# Charge and packing at an antibody interface with a Thoeris anti-defense 2-like protein

A surface rich in lysine and arginine, interspersed with glutamates and exposed isoleucines, poses a difficult chemical problem. A binder must repay charged groups for the water they lose while fitting closely against the hydrocarbon between them. The site studied here, on a Thoeris anti-defense 2-like domain-containing protein, presented this mixture across its strands and loops.

Target sequence: MHINEAVKQALEVGGEIYRESAKLDCSDIYATIKPTNSYDTCILIVKAKKRNKRSSRNWNPTADDLIADDWQVIKE

The starting binder was an antibody Fv: VH: QVQLQESGAEVMKPGASVKISCKATGYTSSTLDIEWVKQRPGHGLEWIGEIDIKDGDTYYNEKFKGKATFTADTSSNTAYMQLSSLTSEDSAVYYCARPTALRKYWGQGTTLTVSS VL: DIELTQSPATLSVTPGDSVSLSCRASQSVGFDFHWYQQKSHESPRLLIKYASVLISGIPSRFSGSGSGTDFTLSINSVETEDFGMYFCQQTRGDPDTFGGGTKLEIK

The predicted pose of the binder on its target:
Amino acid sequence: MHINEAVKQALEVGGEIYRESAKLDCSDIYATIKPTNSYDTCILIVKAKKRNKRSSRNWNPTADDLIADDWQVIKE
Amino acid sequence: QVQLQESGAEVMKPGASVKISCKATGYTSSTLDIEWVKQRPGHGLEWIGEIDIKDGDTYYNEKFKGKATFTADTSSNTAYMQLSSLTSEDSAVYYCARPTALRKYWGQGTTLTVSS
Amino acid sequence: DIELTQSPATLSVTPGDSVSLSCRASQSVGFDFHWYQQKSHESPRLLIKYASVLISGIPSRFSGSGSGTDFTLSINSVETEDFGMYFCQQTRGDPDTFGGGTKLEIK
């Protein structure tokens, strides 16, 4: 799906979104984005090597991210 | 819904070993990370470490290396924590937990009592 | 280990009061900071993740703020169901650590 629909679905449930191309080795998701309308904007969550996810504020999409159609939603 | 069911309460003697189980149900994701947490009265919560049930990858809090050992049965979606060389300091409630994007699910807790 | 210091240890309030609980980290944890509630004889419940993100199903009277080393959980108009223990957690440092807790009790 495109990013606008993915963001809408994620906001409804408090979920996260990712690009299908961001998967590693079958189904391991390297990075996800949590959309917000807060001062945090969109939160980037990166899976660290040791187990701890790292988060940062102010995720900035690329032009490719904005036009991509491979956005997926994590609803659980 | 994800549900986590832990094994029942245990009463053990010092020096023994115990194995606590955590069965996950209602799960559809390709990964299944299970965290283990210790709670003693007056000592709060302590993070023990984690295991991914699907691939067996483990990570331990350095404080619990040599005390706790994680294993998993992928076919039954069950995580195990073995505690060895038990002392009175191991008497606690032990939780398993499953973090997801939306929330964190918790087992009901397993009470371990170590007494002579 | 990153030490989390919660204050106050006990907070006595009347239902309807608004309260704030403090947690301070011994070094910066960025936004990798979370709040839990635990009622007597129950498992912990995640309220807020990443400092300010309210978990779905948690009442909107709960909110979180802060970054780095200084974090606050706010409860606007405490209800009788809110009494219990509150714990903070950081997940930036290795290992994850928890605060000692704040007891929220009826005055």

Residues were numbered sequentially along each chain, without an antibody numbering scheme. Each step introduced mutations into the template, the best design up to that point, and was judged against it. All structures and binding effects came from computation rather than experiment.

## The heavy-chain loops and the light CDR-L2 region

The first step put tryptophan in place of heavy Tyr59 and tyrosine in place of light Lys49. Predicted affinity fell sharply. Heavy Tyr59, in CDR-H2, had rested against target Lys50 and Arg51, while light Lys49, in the framework, had formed a salt bridge with target Glu16 and lain against target Lys34. The variant could not be positioned reliably. Loss of the charge pair was a plausible cause, although the bulkier heavy-chain ring could also have contributed.

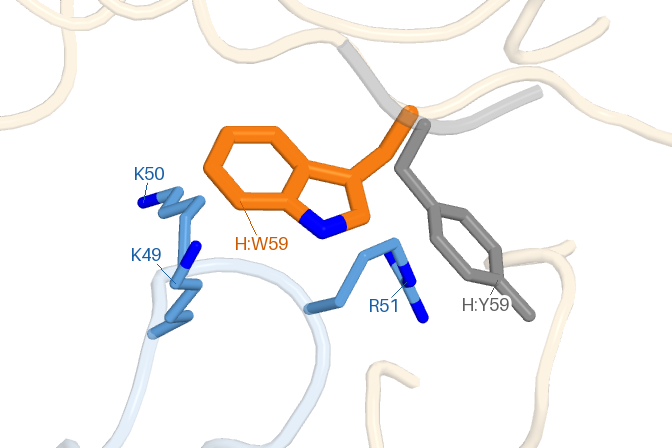
Tryptophan in place of heavy Tyr59, with the old side chain gray, the new one orange, and target Lys49, Lys50 and Arg51 blue. Each close-up shows one of several predicted models, with close polar atoms joined by dashes; the discussion ignores those that don't recur across predictions.

With isoleucine in place of heavy Ser30 and methionine in place of light Val53, the Fv was less likely to bind, by the model. Heavy Ser30, in CDR-H1, had made no lasting contact, whereas light Val53, in CDR-L2, had touched target Lys34. No dependable structure emerged to show which mutation was responsible, and neither was kept.

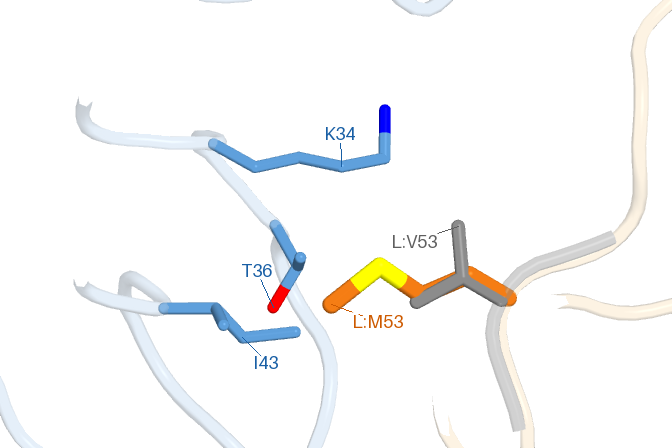
Methionine in place of light Val53, overlaid on the template's pose, with target Lys34, Thr36 and Ile43.

Tyrosine in place of heavy Thr28 was predicted to weaken binding greatly. This CDR-H1 threonine had hydrogen-bonded to Glu76, the target's last residue. Tyrosine carries its hydroxyl much farther from the backbone and may have been unable to reproduce that bond, though the variant's placement was too uncertain to tell. The starting design remained the template.

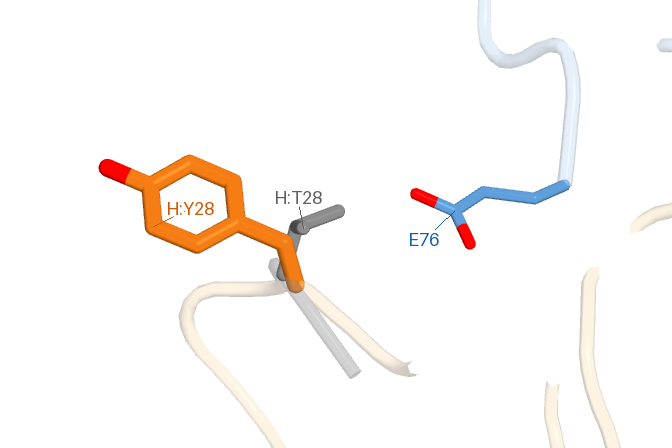
Tyrosine in place of heavy Thr28, overlaid on the template's pose, with target Glu76.

## Charged positions in CDR-L3 and the light framework

The next step placed glutamate in place of light Gly93, and predicted affinity rose. The glycine had lacked a regular partner, but the glutamate reached from CDR-L3 to form salt bridges with target Lys49 and Arg54. Neighbouring light Asp94 also gained a hydrogen bond to target Asn52. A carboxylate appeared well suited to this strongly basic stretch, and the variant became the template.

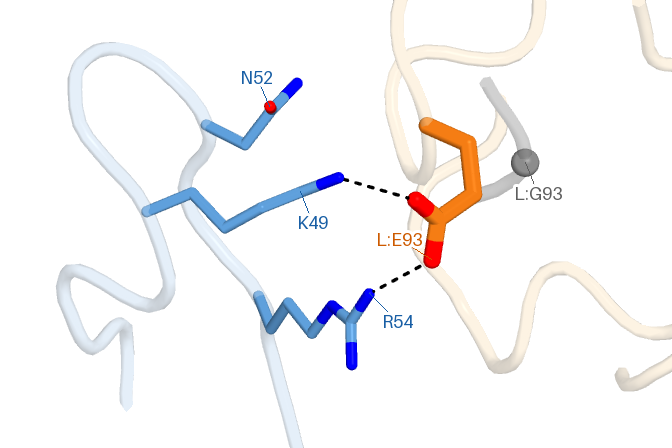
Glutamate in place of light Gly93, with target Lys49, Asn52 and Arg54.

Arginine in place of light Lys49 was predicted to diminish binding severely and was set aside. The lysine had paired with target Glu16 while lying close to the like charge of target Lys34. Arginine preserved the positive charge, yet gave no trustworthy complex. Its broader guanidinium group may have fitted poorly in this particular template, but the contacts did not settle the cause.

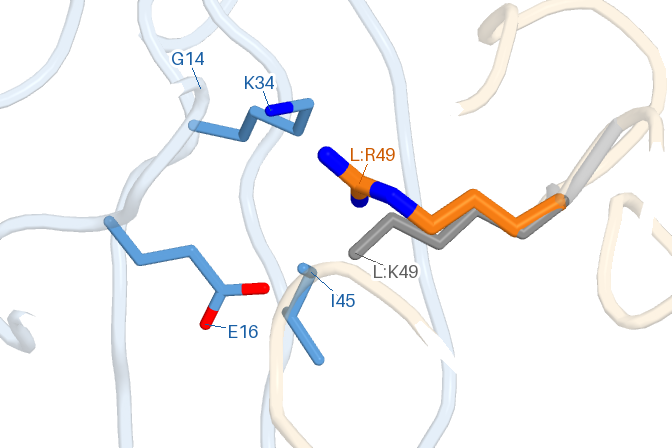
Arginine in place of light Lys49, overlaid on the template's pose, with target Gly14, Glu16, Lys34 and Ile45.

With leucine in place of light Asp96, predicted affinity was far lower. The CDR-L3 aspartate had formed a salt bridge with target Arg51, which heavy Glu50 also engaged. The variant's binding mode was unresolved, but leucine cannot supply a countercharge and probably left that arginine less well compensated. The aspartate stayed.

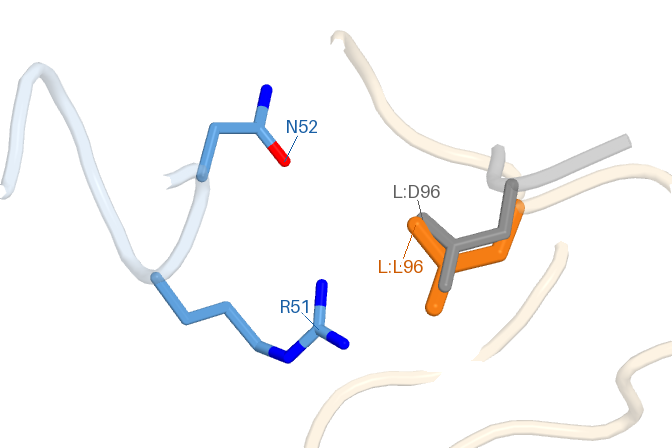
Leucine in place of light Asp96, with target Arg51 and Asn52.

## CDR-H2 and the contacts along the target's strands

Glutamate in place of heavy Asp55 left predicted affinity essentially unchanged. Neither acid made a persistent contact from this CDR-H2 position, consistent with the neutral result. Light Lys49 no longer held its charge close to target Lys34, but this brought no evident benefit, and the template was retained.

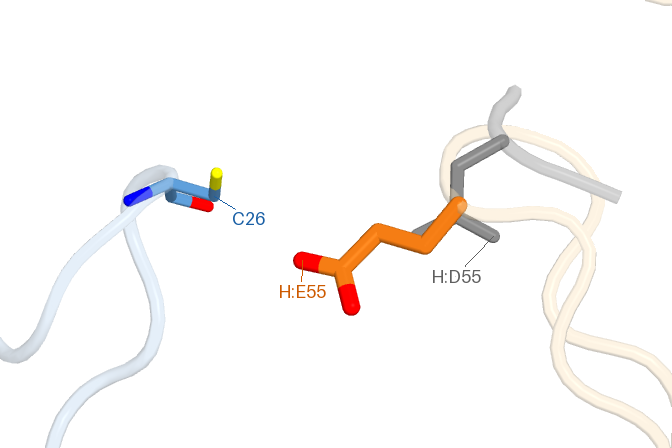
Glutamate in place of heavy Asp55, with target Cys26.

Proline in place of heavy Ala101, together with isoleucine in place of light Val53, made the Fv about as likely to bind as before, by the model. The CDR-H3 alanine had touched target Glu16 and shared a backbone hydrogen bond with target Glu76. Proline, which has no backbone amide hydrogen, leaned on target Ile74 instead. Light Ile53 kept the contact with target Lys34 and extended to Ile43.

Elsewhere, heavy Leu102 exchanged target Val13 and Gly14 for Glu16 and Ile74, light Tyr50 reached target Lys53, and light Asp32 lost a hydrogen bond to target Ser55. Gains and losses may have cancelled, and the pair was not adopted.

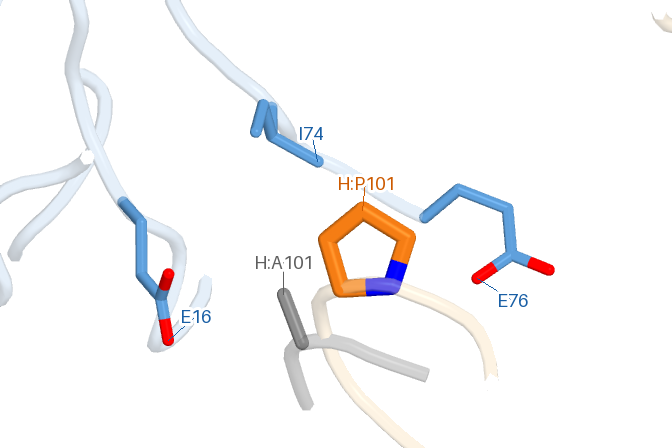
Proline in place of heavy Ala101, with target Glu16, Ile74 and Glu76.

The following step combined glutamate in place of heavy Asp55, arginine in place of light Lys49 and histidine in place of light Arg92. Predicted affinity fell steeply. Light Arg92, in CDR-L3, had lain against target Arg54 despite their like charges, but no reliable structure showed what histidine did there. The arginine mutation had been damaging alone on this template and could have accounted for the decline, leaving the histidine's effect unknown.

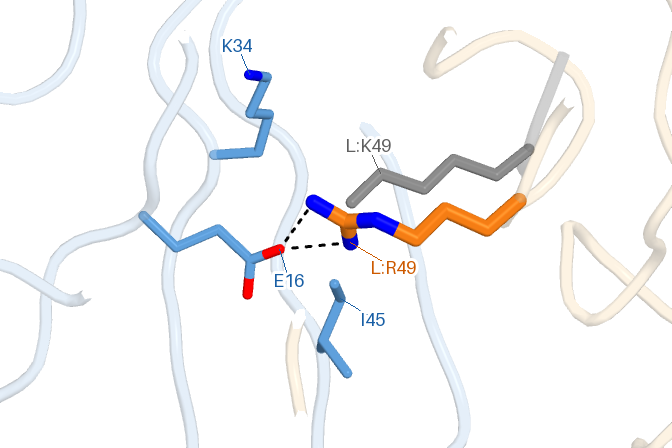
Arginine in place of light Lys49, with target Glu16, Lys34 and Ile45.

Glutamate in place of heavy Asp55, paired with isoleucine in place of light Val53, was predicted to strengthen binding. The isoleucine again spanned target Lys34 and Ile43, while light Lys49 lost its contact with the like-charged target Lys34. Heavy Glu55 approached target Asp25, hardly a favourable pairing, and heavy Leu102 lost touch with target Val13. Since the glutamate alone had been neutral, the added hydrophobic packing seemed the likelier source of improvement, although it had yielded no net gain alongside heavy Pro101. Both mutations entered the template.

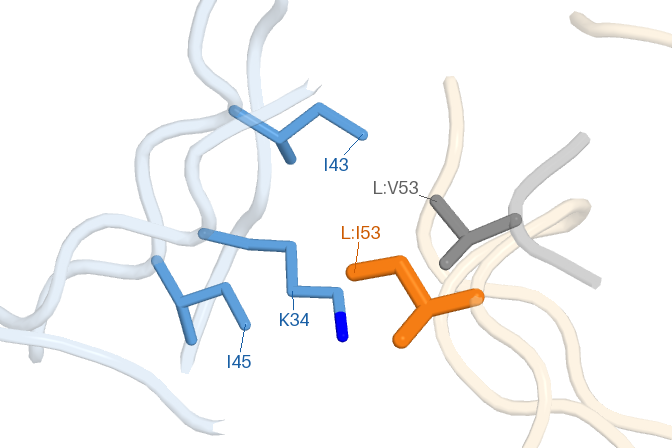
Isoleucine in place of light Val53, with target Lys34, Ile43 and Ile45.

Tryptophan in place of heavy Glu50, glutamine in place of heavy Tyr59 and tyrosine in place of light Ser52 together made binding much less likely, by the model. Both CDR-H2 residues had flanked target Arg51, with heavy Glu50 providing a salt bridge, and light Ser52 had hydrogen-bonded to target Arg57. The variant had no well-defined bound arrangement and was discarded. Lost charge pairing, lost aromatic packing and crowding by the new rings were all possible causes.

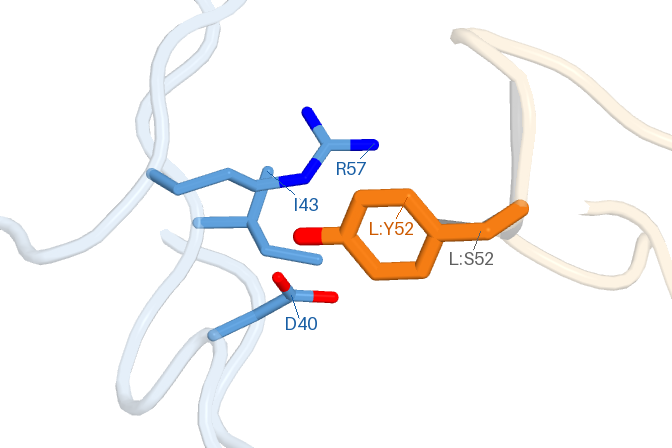
Tyrosine in place of light Ser52, overlaid on the template's pose, with target Asp40, Ile43 and Arg57.

## The light framework and the CDR3 loops

Asparagine in place of light Lys49 was predicted to weaken binding substantially. The short, neutral amide made no consistent contact, so the salt bridge to target Glu16 disappeared. A new contact between heavy Thr100 and target Glu76 did not compensate. This suggested that the position needed reach and positive charge, and the template kept its lysine.

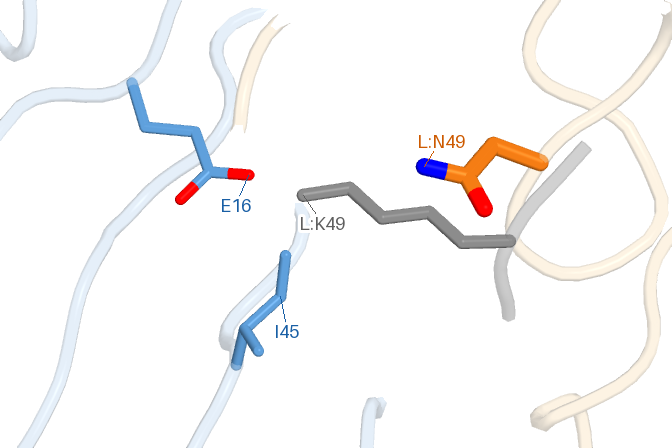
Asparagine in place of light Lys49, with target Glu16 and Ile45.

With proline in place of heavy Ala101 and arginine in place of light Lys49, predicted affinity was higher, and both were carried forward. Proline lay against target Ile74, as alanine had in this template, and arginine maintained the salt bridge to target Glu16. These unchanged contacts did not explain the gain. Arginine's earlier failures suggested a dependence on its surroundings, which now included light Ile53, heavy Glu55 and heavy Pro101.

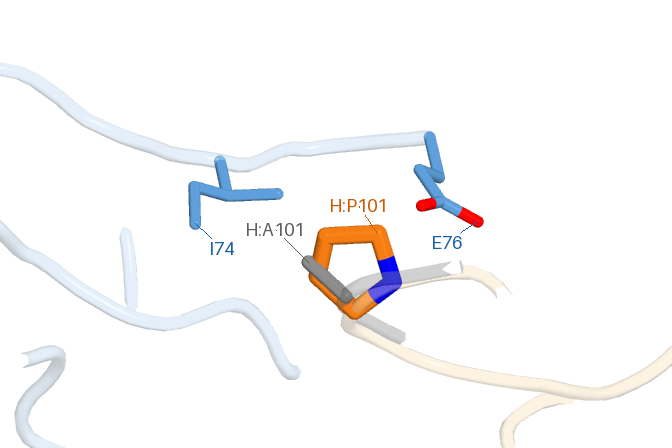
Proline in place of heavy Ala101, with target Ile74 and Glu76.

Another step introduced threonine in place of heavy Asp57, histidine in place of light Arg92 and threonine in place of light Pro95. The combination was predicted to boost binding and became the template. Histidine still rested on target Arg54, but replaced the like-charge encounter with hydrogen bonding, partly through its own backbone. Neither threonine, in CDR-H2 or CDR-L3, engaged the target steadily, nor had the residues they replaced.

Nearby, heavy Tyr59 gained a hydrogen bond to the backbone of target Lys50, and the backbone of light Glu93 bonded to target Asn52. Light Asp94 met target Lys49 while giving up a salt bridge to Arg51 and a hydrogen bond to Asn52. Relief of repulsion by a largely neutral histidine was a reasonable explanation, but the threonines could also have reshaped their loops.

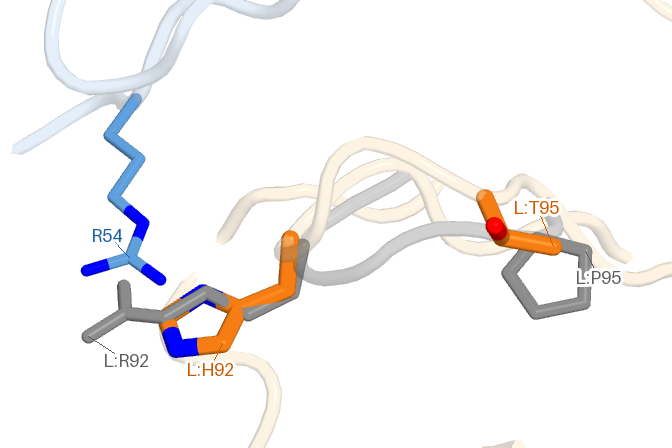
Histidine in place of light Arg92 and threonine in place of light Pro95, with target Arg54.

With threonine in place of heavy Leu102, predicted affinity fell markedly. The CDR-H3 leucine had nestled among target Glu16, Ile74, Lys75 and Glu76. Threonine only grazed Glu16, Ile74 and Glu76, and light Phe31 lost its contact with target Ser55. The smaller, more polar side chain apparently could not cover this patch, so leucine was kept.

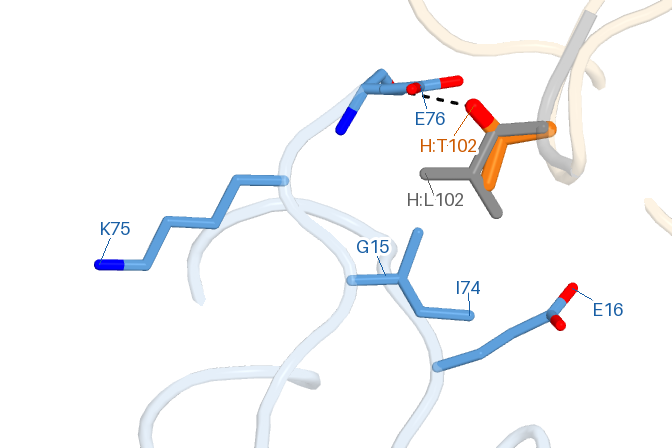
Threonine in place of heavy Leu102, with target Gly15, Glu16, Ile74, Lys75 and Glu76.

## The interface as a whole

The best design carried heavy Glu55, Thr57 and Pro101, with light Arg49, Ile53, His92, Glu93 and Thr95. Its predicted affinity was far higher than that of the starting Fv, and its interface was modelled with confidence.

Final sequence: VH: QVQLQESGAEVMKPGASVKISCKATGYTSSTLDIEWVKQRPGHGLEWIGEIDIKEGTTYYNEKFKGKATFTADTSSNTAYMQLSSLTSEDSAVYYCARPTPLRKYWGQGTTLTVSS VL: DIELTQSPATLSVTPGDSVSLSCRASQSVGFDFHWYQQKSHESPRLLIRYASILISGIPSRFSGSGSGTDFTLSINSVETEDFGMYFCQQTHEDTDTFGGGTKLEIK

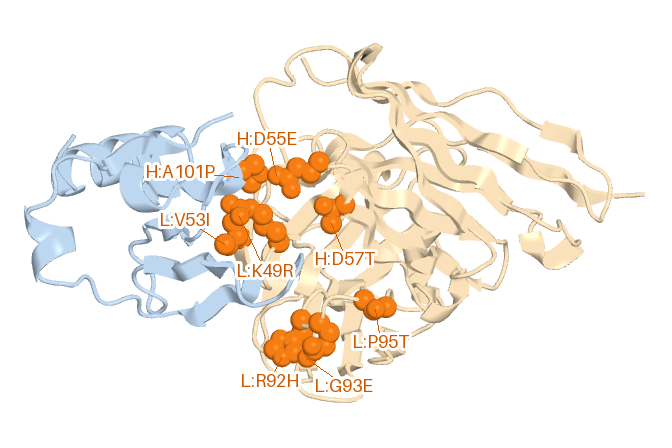
The final complex, with the target pale blue, the binder pale orange and side chains differing from the start as orange spheres.

The predictions favoured acids facing the target's basic stretch: light Glu93 against target Lys49 and Arg54, and light Asp96 with heavy Glu35 and Glu50 around target Arg51, flanked by the aromatic heavy Trp47 and Tyr59. Opposite target Glu16, they favoured a long cation at light position 49, with arginine succeeding only in the later background. Hydrophobic side chains were preferred at heavy position 102, against the target's C-terminal segment, and at light position 53, where isoleucine reached target Ile43. Heavy Pro101 and light His92 were supported only in combinations. The predictions argued against removing the charged partners of target Arg51 or Glu16, making heavy Leu102 smaller and more polar, or putting a bulky tyrosine at heavy position 28.